User: How can a nanobody hold a surface that puts acidic side chains right beside greasy and aromatic ones? The charged groups call for partners of opposite charge or hydrogen bonds, while the nonpolar ones call for close, dry packing. The surface belongs to an archaeal protein from Pyrodictiaceae, a SpoU-type tRNA/rRNA methyltransferase domain.
The target sequence is: MRPKIVVVFYHPKDPANVEDMKRIVEDFGGDLLIIPRKGVLEDHPNAVSFEEAVSRIRSCEKILLETYGFNRLDEIDLECSRCIAIIVGAEDYGVPQTVGEKFSPDVVARIPMAVEGMSYNVVSTVVMALAEIVYKCRST
The starting nanobody, numbered straight along its chain, is: DVQLVESGGGLVQPGGSLRLSCAASESGFLRYSMAWYRQGPGEQRELVAVIQRSGSTNYADSVKGRFTISRDNAKNMVYLLMSNLRPEDTAVYYCNRNPYGPWGQGTQVTVSS

Computed backbone of the complex, before any changes:
């Protein structure tokens, strides 16, 4: 059984990352939701309000990805019979504390492998998380 | 909704010991790594200790060698054994699986000289 997958991209800065994210998420059979920041991608077809995003993922197991989260994604026990939501934050400031509280994630997790270079690519982080979910849920 | 009940705090002299407990209301809560945090007077909440599902642990430098985190998955419990307590360990202690909450009421630890 394959879980429903929703990816929520909070306040994307770079439209190129959003287009790459959309392609990758759709290739994994998931849905991308974008919560736009003021003046950036507000008219994008995948743009939704914060409240709509929260409503759409309410029944999902919610995983917020941060590079310094203390949960390793490979060390949690996913509920594969549920919807799984992956929440990622702005390239420059992540998910602010008060916003993270409103998402009410079930877990804050990291991908332990470091990507070489000066910064993590948010699209690459999501690809690795999607692959982990597919792997963990393959035998249901 | 997940409920977290911290207990075991109290007043202790420097050099003393306490064992904190954290009970979770849902058995599925322990599918994750767990942590203890603390918040001193006028300070930000800080991470103290982490225990992974595998049993691997990590500690803040300020408590290494003095504090031990453990878990009992059969009882849905996480513990923090605090030894050689110092006045600067005075804080409200919280357990949680993530820094965003929800937070329990916490348990007060007071180390008085």
């Amino acid at each position: 059984m394959r879980p429903k997958i929703v990816v929520v991209f909070y306040h994307p800065k770079d439209p190129a990352n959003v287009e790459d994210m959309k392609r990758i998420v759709e290739d994994f059979g998931g849905d991308l939701l974008i919560i736009p920041r003021k003046g950036v991608l507000e008219d994008h077809p995948n743009a939704v309000s914060f409240e709509e995003a929260v409503s759409r993922i309410r029944s999902c197991e919610k995983i917020l990805l941060e590079t310094y989260g203390f949960n390793r994604l490979d060390e949690i026990d996913l509920e594969c019979s549920r919807c799984i939501a992956i929440i990622v934050g702005a390239e420059d400031y992540g998910v602010p504390q008060t916003v993270g509280e409103k998402f009410s994630p079930d877990v804050v997790a990291r991908i332990p492998m470091a990507v070489e270079g000066m910064s993590y690519n948010v699209v690459s982080t999501v690809v690795m998380a999607l692959a982990e979910i597919v792997y963990k849920c393959r035998s249901t | 909704d997940v409920q977290l009940v911290e207990s075991g705090g109290g007043l202790v002299q420097p050099g003393g010991s306490l064992r904190l407990s954290c009970a979770a209301s849902e058995s599925g809560f322990l599918r994750y790594s767990m942590a203890w945090y603390r918040q001193g007077p006028g300070e930000q909440r800080e991470l103290v200790a982490v225990i992974q599902r595998s049993g691997s642990t990590n500690y803040a430098d300020s408590v290494k060698g003095r504090f031990t985190i453990s878990r009992d998955n059969a009882k849905n419990m996480v513990y923090l054994l605090m030894s050689n307590l110092r006045p600067e360990d005075t804080a409200v202690y919280y357990c949680n699986r993530n820094p965003y909450g929800p937070w329990g009421q916490g348990t007060q630890v007071t180390v008085s000289s």

Reply: Every structure and every binding effect we discuss here is a computer prediction; none has been measured at the bench. In the starting model, the binder's first loop meets the acidic side. Its Arg31 forms a salt bridge with the target's Glu61, and Tyr32 hydrogen-bonds to the same residue. The second loop lies near the target's Phe70 and Glu75. The third reaches a patch that includes the target's Leu64, Gly100 and Val108, with the binder's Tyr100 packed into it.

User: Start with Ala35, at the end of the first loop. Can you tell me whether binding to the target gets worse or better with the A35M variant?

Reply: Worse, most likely. In the parent sequence, the small Ala35 packs against the target's Phe70. Met35 loses that packing and only grazes Asn71. Nearby, the binder's Ser33 also stops packing on Phe70, and the Gln52 side chain loses its hydrogen bond to Phe70's backbone. Methionine is probably too large for the space alanine fills. The parent sequence stays as it was.

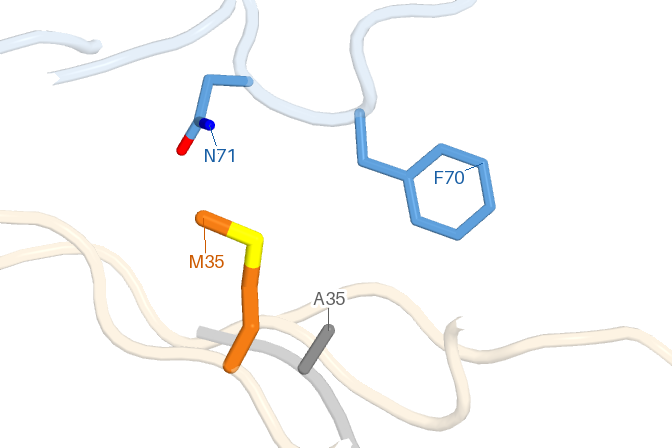
A35M, with the old side chain in gray, the new one in orange and the target's Phe70 and Asn71 in blue. Dashes in these pictures mark polar contacts in a single prediction; the text goes by what most predictions agree on, which may be fewer bonds.

User: Next is Arg31, also in the first loop. Is the R31Y variant expected to keep, gain or lose binding to the target?

Reply: It is likely to lose binding, and by a large margin. Arg31 has a salt bridge with the target's Glu61, and it holds Asp77 through packing and through hydrogen bonds from both its backbone and its side chain. For Tyr31 the model offers no placement worth trusting, so new contacts can't be read. A plausible reason is charge: tyrosine has no positive charge to offer these acids. Arginine stays.

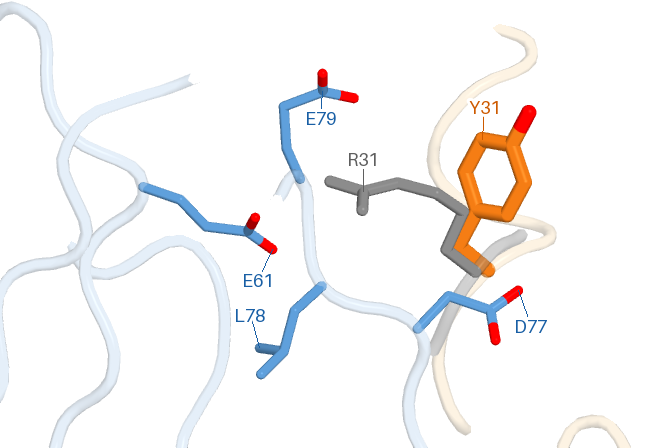
R31Y beside the target's Glu61, Asp77, Leu78 and Glu79.

User: In the second loop, Ser54 sits by the target's Glu75. Does the S54L variant lose or gain affinity relative to the parent sequence?

Reply: It is predicted to lose affinity. Ser54 makes only slight contact with Glu75 to begin with, and the model can't settle on a pose for Leu54. Leucine's nonpolar side chain presumably has little to offer a charged glutamate. The mutation isn't carried forward.

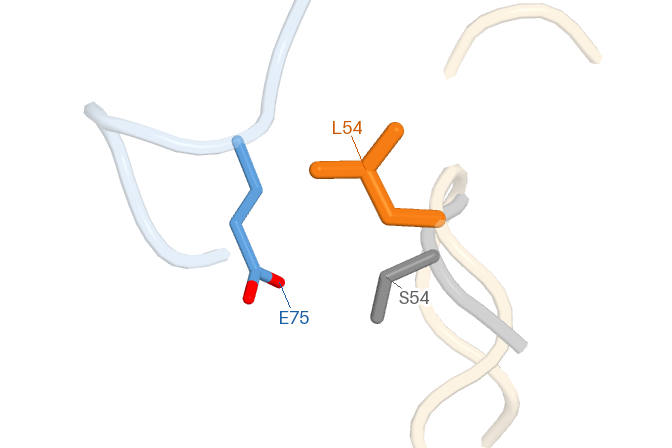
S54L near the target's Glu75.

User: Now the third loop. Arg97 has a salt bridge with the target's Asp106. Predict the consequence of R97V for target engagement.

Reply: Probably stronger engagement, even though the mutation gives up a good deal. Arg97's salt bridge, packing and side-chain hydrogen bond at Asp106 all go, as does its backbone hydrogen bond to Asn71. Val97 itself only brushes Phe70 and Asn71. Elsewhere, the binder's Tyr100 gains a hydrogen bond to Tyr68 and packing on Pro105, and Gln52 gains a hydrogen bond to Arg72's backbone. Against that, Asn98 stops packing on Val108, and Tyr100 on Leu64. The contacts don't clearly account for the gain; perhaps a charge simply isn't needed here. R97V joins the parent sequence.

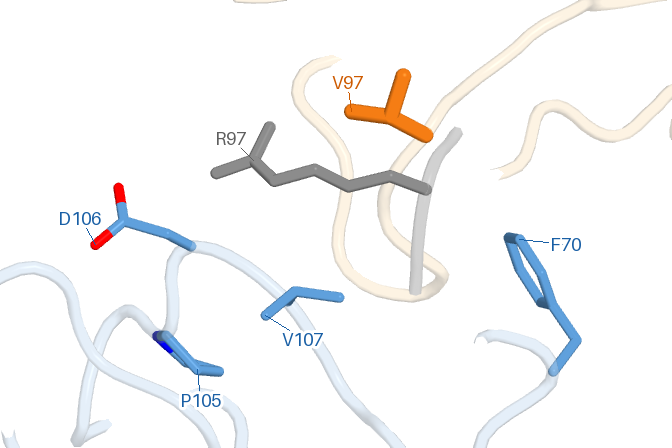
R97V near the target's Phe70, Pro105, Asp106 and Val107.

User: With Val97 in place, consider its neighbor Pro99, which packs on the target's Val108. Does the P99F variant represent an improvement in binding?

Reply: No, a regression, and a large one by prediction. Proline is compact and nonpolar, which suits Val108. Phenylalanine is nonpolar too, but its pose can't be trusted, so its contacts stay unknown. Its bulky, rigid ring may be hard to fit here. Pro99 remains.

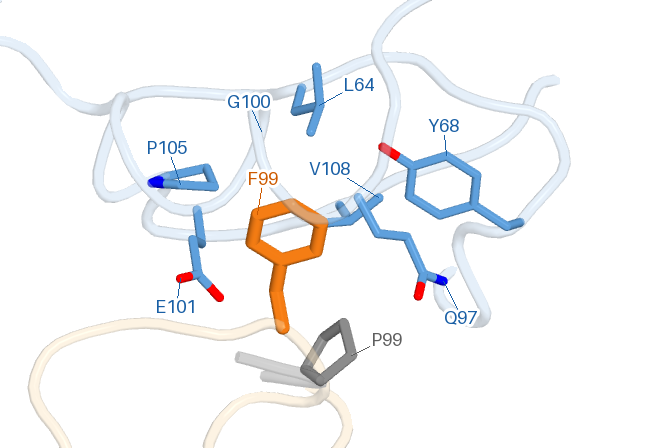
P99F among target residues including Tyr68, Gln97, Pro105 and Val108.

User: Asn96 lies at the start of that same loop. How does N96F change affinity for the target?

Reply: It probably lowers it, and strongly. Asn96 hardly meets the target, with only a slight touch on Phe70, so lost contacts can't explain so large a drop. No reliable pose emerges for Phe96. One possibility is that a large, greasy ring in place of a small polar side chain upsets the loop itself. The parent sequence keeps asparagine.

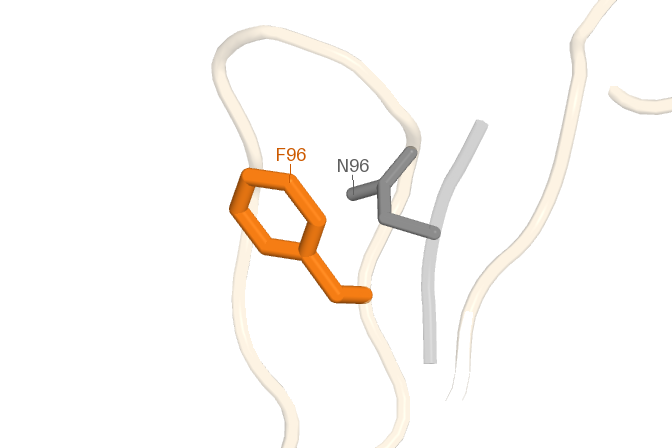
N96F, at a position where no target residue is close enough to be drawn.

User: Back to Pro99, this time with a flexible side chain. Does binding get worse or better with the P99M variant?

Reply: Most likely neither. Pro99 packs on Val108, whereas Met99 is modelled packing on Tyr68 and Gln97 instead. One nonpolar contact seems to be traded for others, and methionine's flexibility may be what lets it settle where the rigid phenylalanine ring does not. With no predicted gain, proline stays.

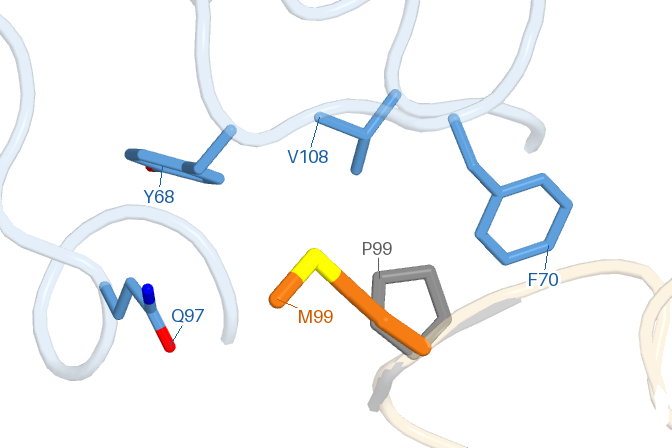
P99M with the target's Tyr68, Phe70, Gln97 and Val108.

User: Arg31 again, now with an aromatic side chain that has no hydroxyl. Is the R31F variant expected to keep, gain or lose binding?

Reply: It is likely to lose binding, again heavily. In the current parent sequence, Arg31 bridges to Glu61, packs on Asp77 and Glu79, and hydrogen-bonds to the backbones of Asp77 and Leu78. Phe31 has no dependable pose. Like tyrosine, it lacks the positive charge that this acidic stretch seems to favor. Arginine is retained.

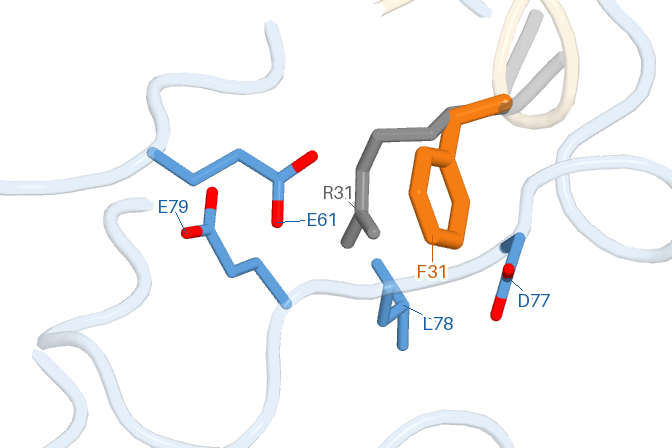
R31F laid onto the earlier design's pose, near the target's Glu61, Asp77, Leu78 and Glu79.

User: Ser33, in the middle of the first loop, touches the target's Phe70 and Asn71. Does S33N lose or gain affinity relative to the parent sequence?

Reply: It loses affinity, by a wide predicted margin. Ser33 packs on both residues and hydrogen-bonds to Asn71 through its backbone and its side chain. Asparagine can also hydrogen-bond, yet the model finds no convincing pose for it. Its extra size is the likelier problem. Serine stays for now.

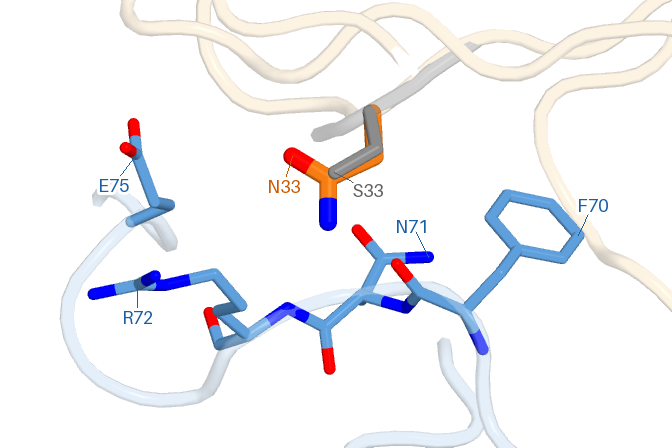
S33N laid onto the earlier design's pose, near the target's Phe70, Asn71, Arg72 and Glu75.

User: At Asn96, tyrosine would bring a ring with a polar group on it. Predict the consequence of N96Y for target engagement.

Reply: Probably much weaker engagement. Asn96 has only its faint touch on Phe70 to lose, so once more the contacts don't explain the result, and Tyr96 has no trustworthy pose. The hydroxyl doesn't appear to rescue the ring, so aromatic bulk may be the shared difficulty. Asparagine is kept.

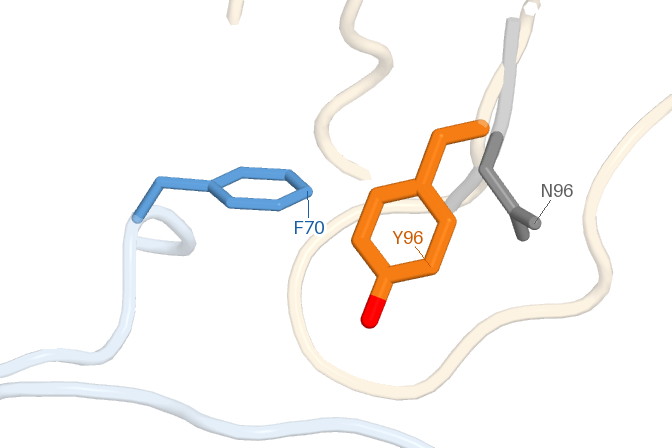
N96Y laid onto the earlier design's pose, near the target's Phe70.

User: Ser54 once more. Does the S54Y variant represent an improvement in binding to the target?

Reply: No, a regression by prediction. In the current parent sequence, Ser54 hydrogen-bonds to Glu75 through both backbone and side chain. Tyr54 packs on Glu75 but keeps neither bond. The binder's Arg53 does gain a salt bridge with Asp77, while Gln52 loses its hold on Arg72 and Arg31 its packing on Glu79. The larger side chain probably costs the loop its close fit. Serine remains.

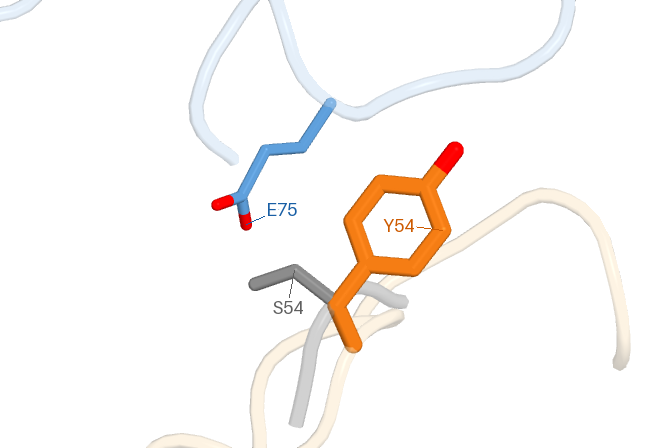
S54Y against the target's Glu75.

User: Tyr100, deep in the third loop's contact, has both a hydroxyl and a ring. How does Y100R change affinity for the target?

Reply: It probably lowers it, and by a lot. Tyr100 hydrogen-bonds to Tyr68 and packs on Gln97, Gly100, Glu101, Pro105 and Val108. Arg100 gets no credible pose. Although Glu101 is close by, a charged side chain is likely a poor match for a spot held mostly by packing. Tyrosine stays.

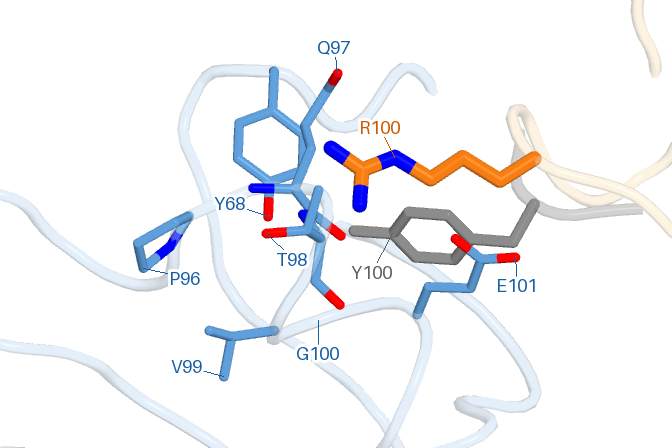
Y100R laid onto the earlier design's pose, near target residues including Tyr68, Gln97, Gly100 and Glu101.

User: What about two mutations together in the first loop? Does binding get worse or better with the R31Y/Y32I variant?

Reply: Worse, most likely, and severely so. Arg31 has its salt bridge and its grip around Asp77. Tyr32 hydrogen-bonds to Glu61 and packs on Ile76 and Val107. Neither new side chain has a usable pose. Isoleucine could still pack, but it can't hydrogen-bond to Glu61. The pair doesn't show how much each mutation contributes, though R31Y alone is already predicted to be very costly. Both original residues stay.

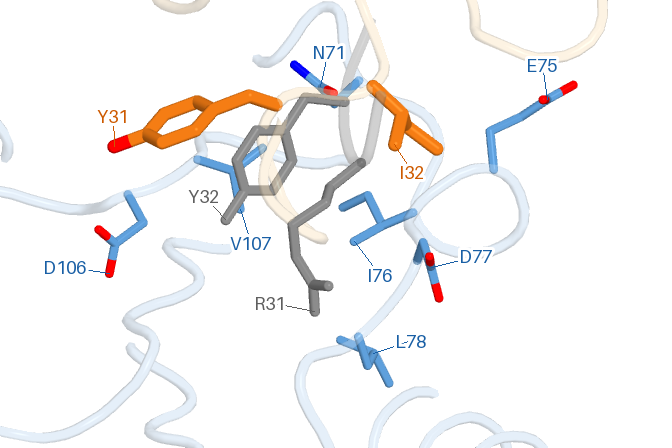
R31Y/Y32I laid onto the earlier design's pose, near target residues including Asn71, Ile76, Asp77 and Val107.

User: Return to Ser33 and strip its side chain away. Is the S33G variant expected to keep, gain or lose binding?

Reply: It is likely to gain binding, and the predicted gain is large. Gly33 keeps the backbone hydrogen bond to Asn71 but gives up serine's side-chain bond and its packing on Phe70 and Asn71. Around it, Tyr32 now packs on Asp106 and Arg53 forms a salt bridge with Asp77, while Arg31's side chain loses a hydrogen bond to Asp77's backbone. Having no side chain may relieve crowding, which would also fit the poor showing of the bulkier asparagine. S33G enters the parent sequence.

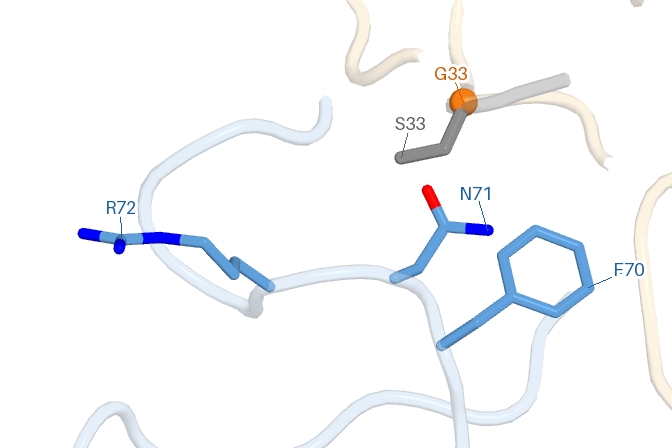
S33G near the target's Phe70, Asn71 and Arg72.

User: With Gly33 and Val97 both in place, look at Ser56, toward the far end of the second loop. Does S56H lose or gain affinity relative to the parent sequence?

Reply: Neither gain nor loss is predicted. Ser56 only skims Glu75, and His56 does the same. A side chain this marginal to the interface probably has little influence either way. Serine is kept.

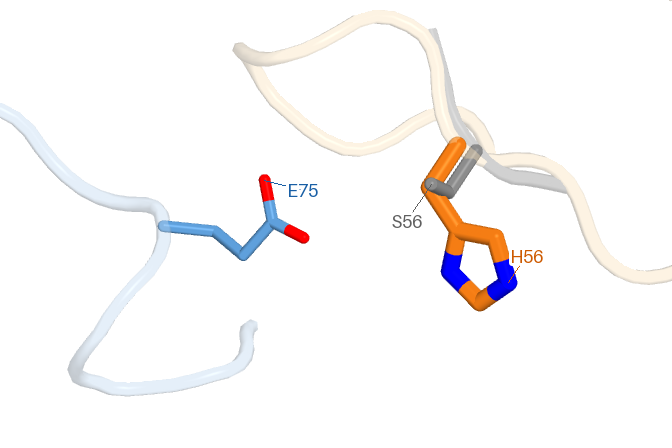
S56H near the target's Glu75.

User: Now a pair spanning two loops: Val50 in the second and Tyr100 in the third. Predict the consequence of V50Y/Y100L for target engagement.

Reply: Probably stronger engagement. Val50 packs on Phe70; Tyr50 keeps that packing and adds a hydrogen bond to Arg110. Tyr100 packs on Gly100, Glu101, Pro105 and Val108, and Leu100 holds all four while also packing on Tyr68 and Gln97. The binder's Asn98 regains its packing on Val108, though Tyr37 loses its contact with Phe70. Both new side chains seem to suit their largely nonpolar surroundings, but since they arrive together, the gain can't be assigned to either one. Both go into the parent sequence.

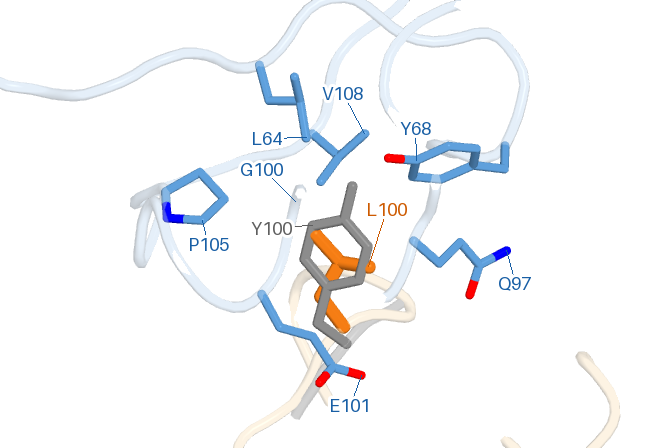
The Y100L half of V50Y/Y100L, near target residues including Tyr68, Gln97, Pro105 and Val108.

User: Val97 replaced a charged residue earlier. Does the V97Y variant represent an improvement in binding to the target?

Reply: No; binding is predicted to be neither better nor worse. Val97 and Tyr97 both make the backbone hydrogen bond to Asn71, which doesn't depend on the side chain's identity. Asn98 gains a hydrogen bond to Pro105's backbone but loses its packing on Val108. Tyr32's packing on Asp106 and Arg53's salt bridge with Asp77 also disappear. These shifts may roughly cancel. Valine stays.

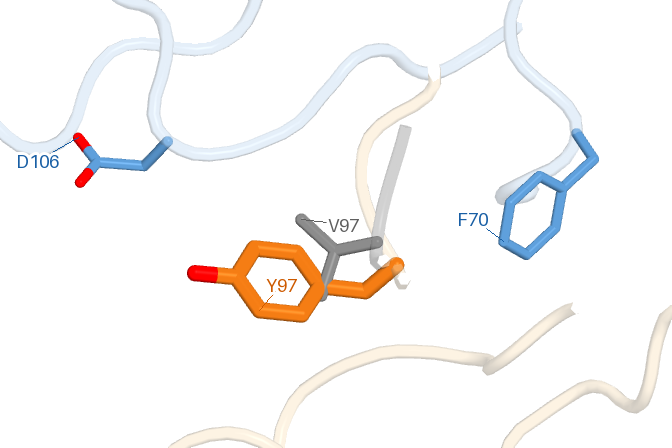
V97Y near the target's Phe70 and Asp106.

User: Which design comes out on top, then, and what sets it apart from the start?

Reply: The overall best carries R97V, S33G, V50Y and Y100L, and it is predicted to bind far better than the starting design. The model is confident of its interface, in which Arg31 now forms its salt bridge with the target's Asp77 while Tyr32 still hydrogen-bonds to Glu61.
The final sequence is: DVQLVESGGGLVQPGGSLRLSCAASESGFLRYGMAWYRQGPGEQRELVAYIQRSGSTNYADSVKGRFTISRDNAKNMVYLLMSNLRPEDTAVYYCNVNPLGPWGQGTQVTVSS

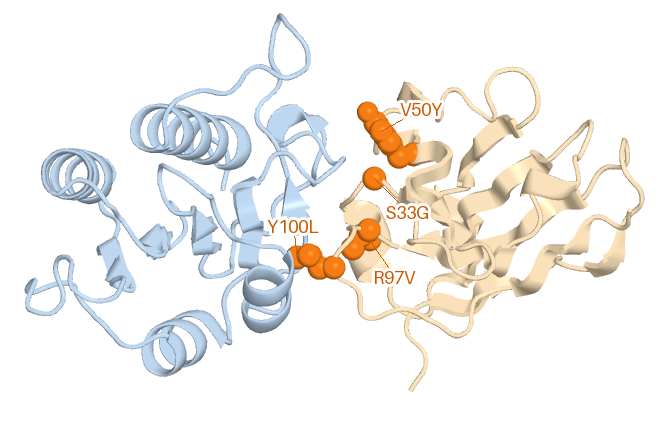
The whole final complex, with the target in pale blue, the binder in pale orange and the side chains that differ from the start as orange spheres.

User: What does this target want from a binder, then?

Reply: The predictions favor a positive charge at position 31, facing the target's Glu61, Asp77 and Glu79; both aromatic replacements there are expected to be very costly. Tyr32 looks worth keeping for its bond to Glu61 and its packing on Ile76 and Val107, although it was only changed together with Arg31.

Close to Phe70 and Asn71, small is favored: glycine at 33, where the backbone still bonds to Asn71, and alanine at 35. At 54, serine beside Glu75 is preferred to leucine or tyrosine. Position 56 seems to matter little.

In the third loop, position 100 needs an uncharged side chain that packs well among Tyr68, Gln97, Gly100, Glu101, Pro105 and Val108. Leucine does this in the best design, and tyrosine at 50 adds a bond to Arg110, but their separate shares remain unknown. Position 99 accepts proline or methionine, but not phenylalanine. Position 97 does better with valine than with arginine, and tyrosine matches valine there.

What to avoid, on these predictions, is losing the charge at 31, putting a charge at 100, adding bulk at 33 or 35, and placing an aromatic ring at 96. That last warning comes without a clear explanation from the contacts, as does the benefit of valine at 97, so both lessons are best held more loosely than the rest.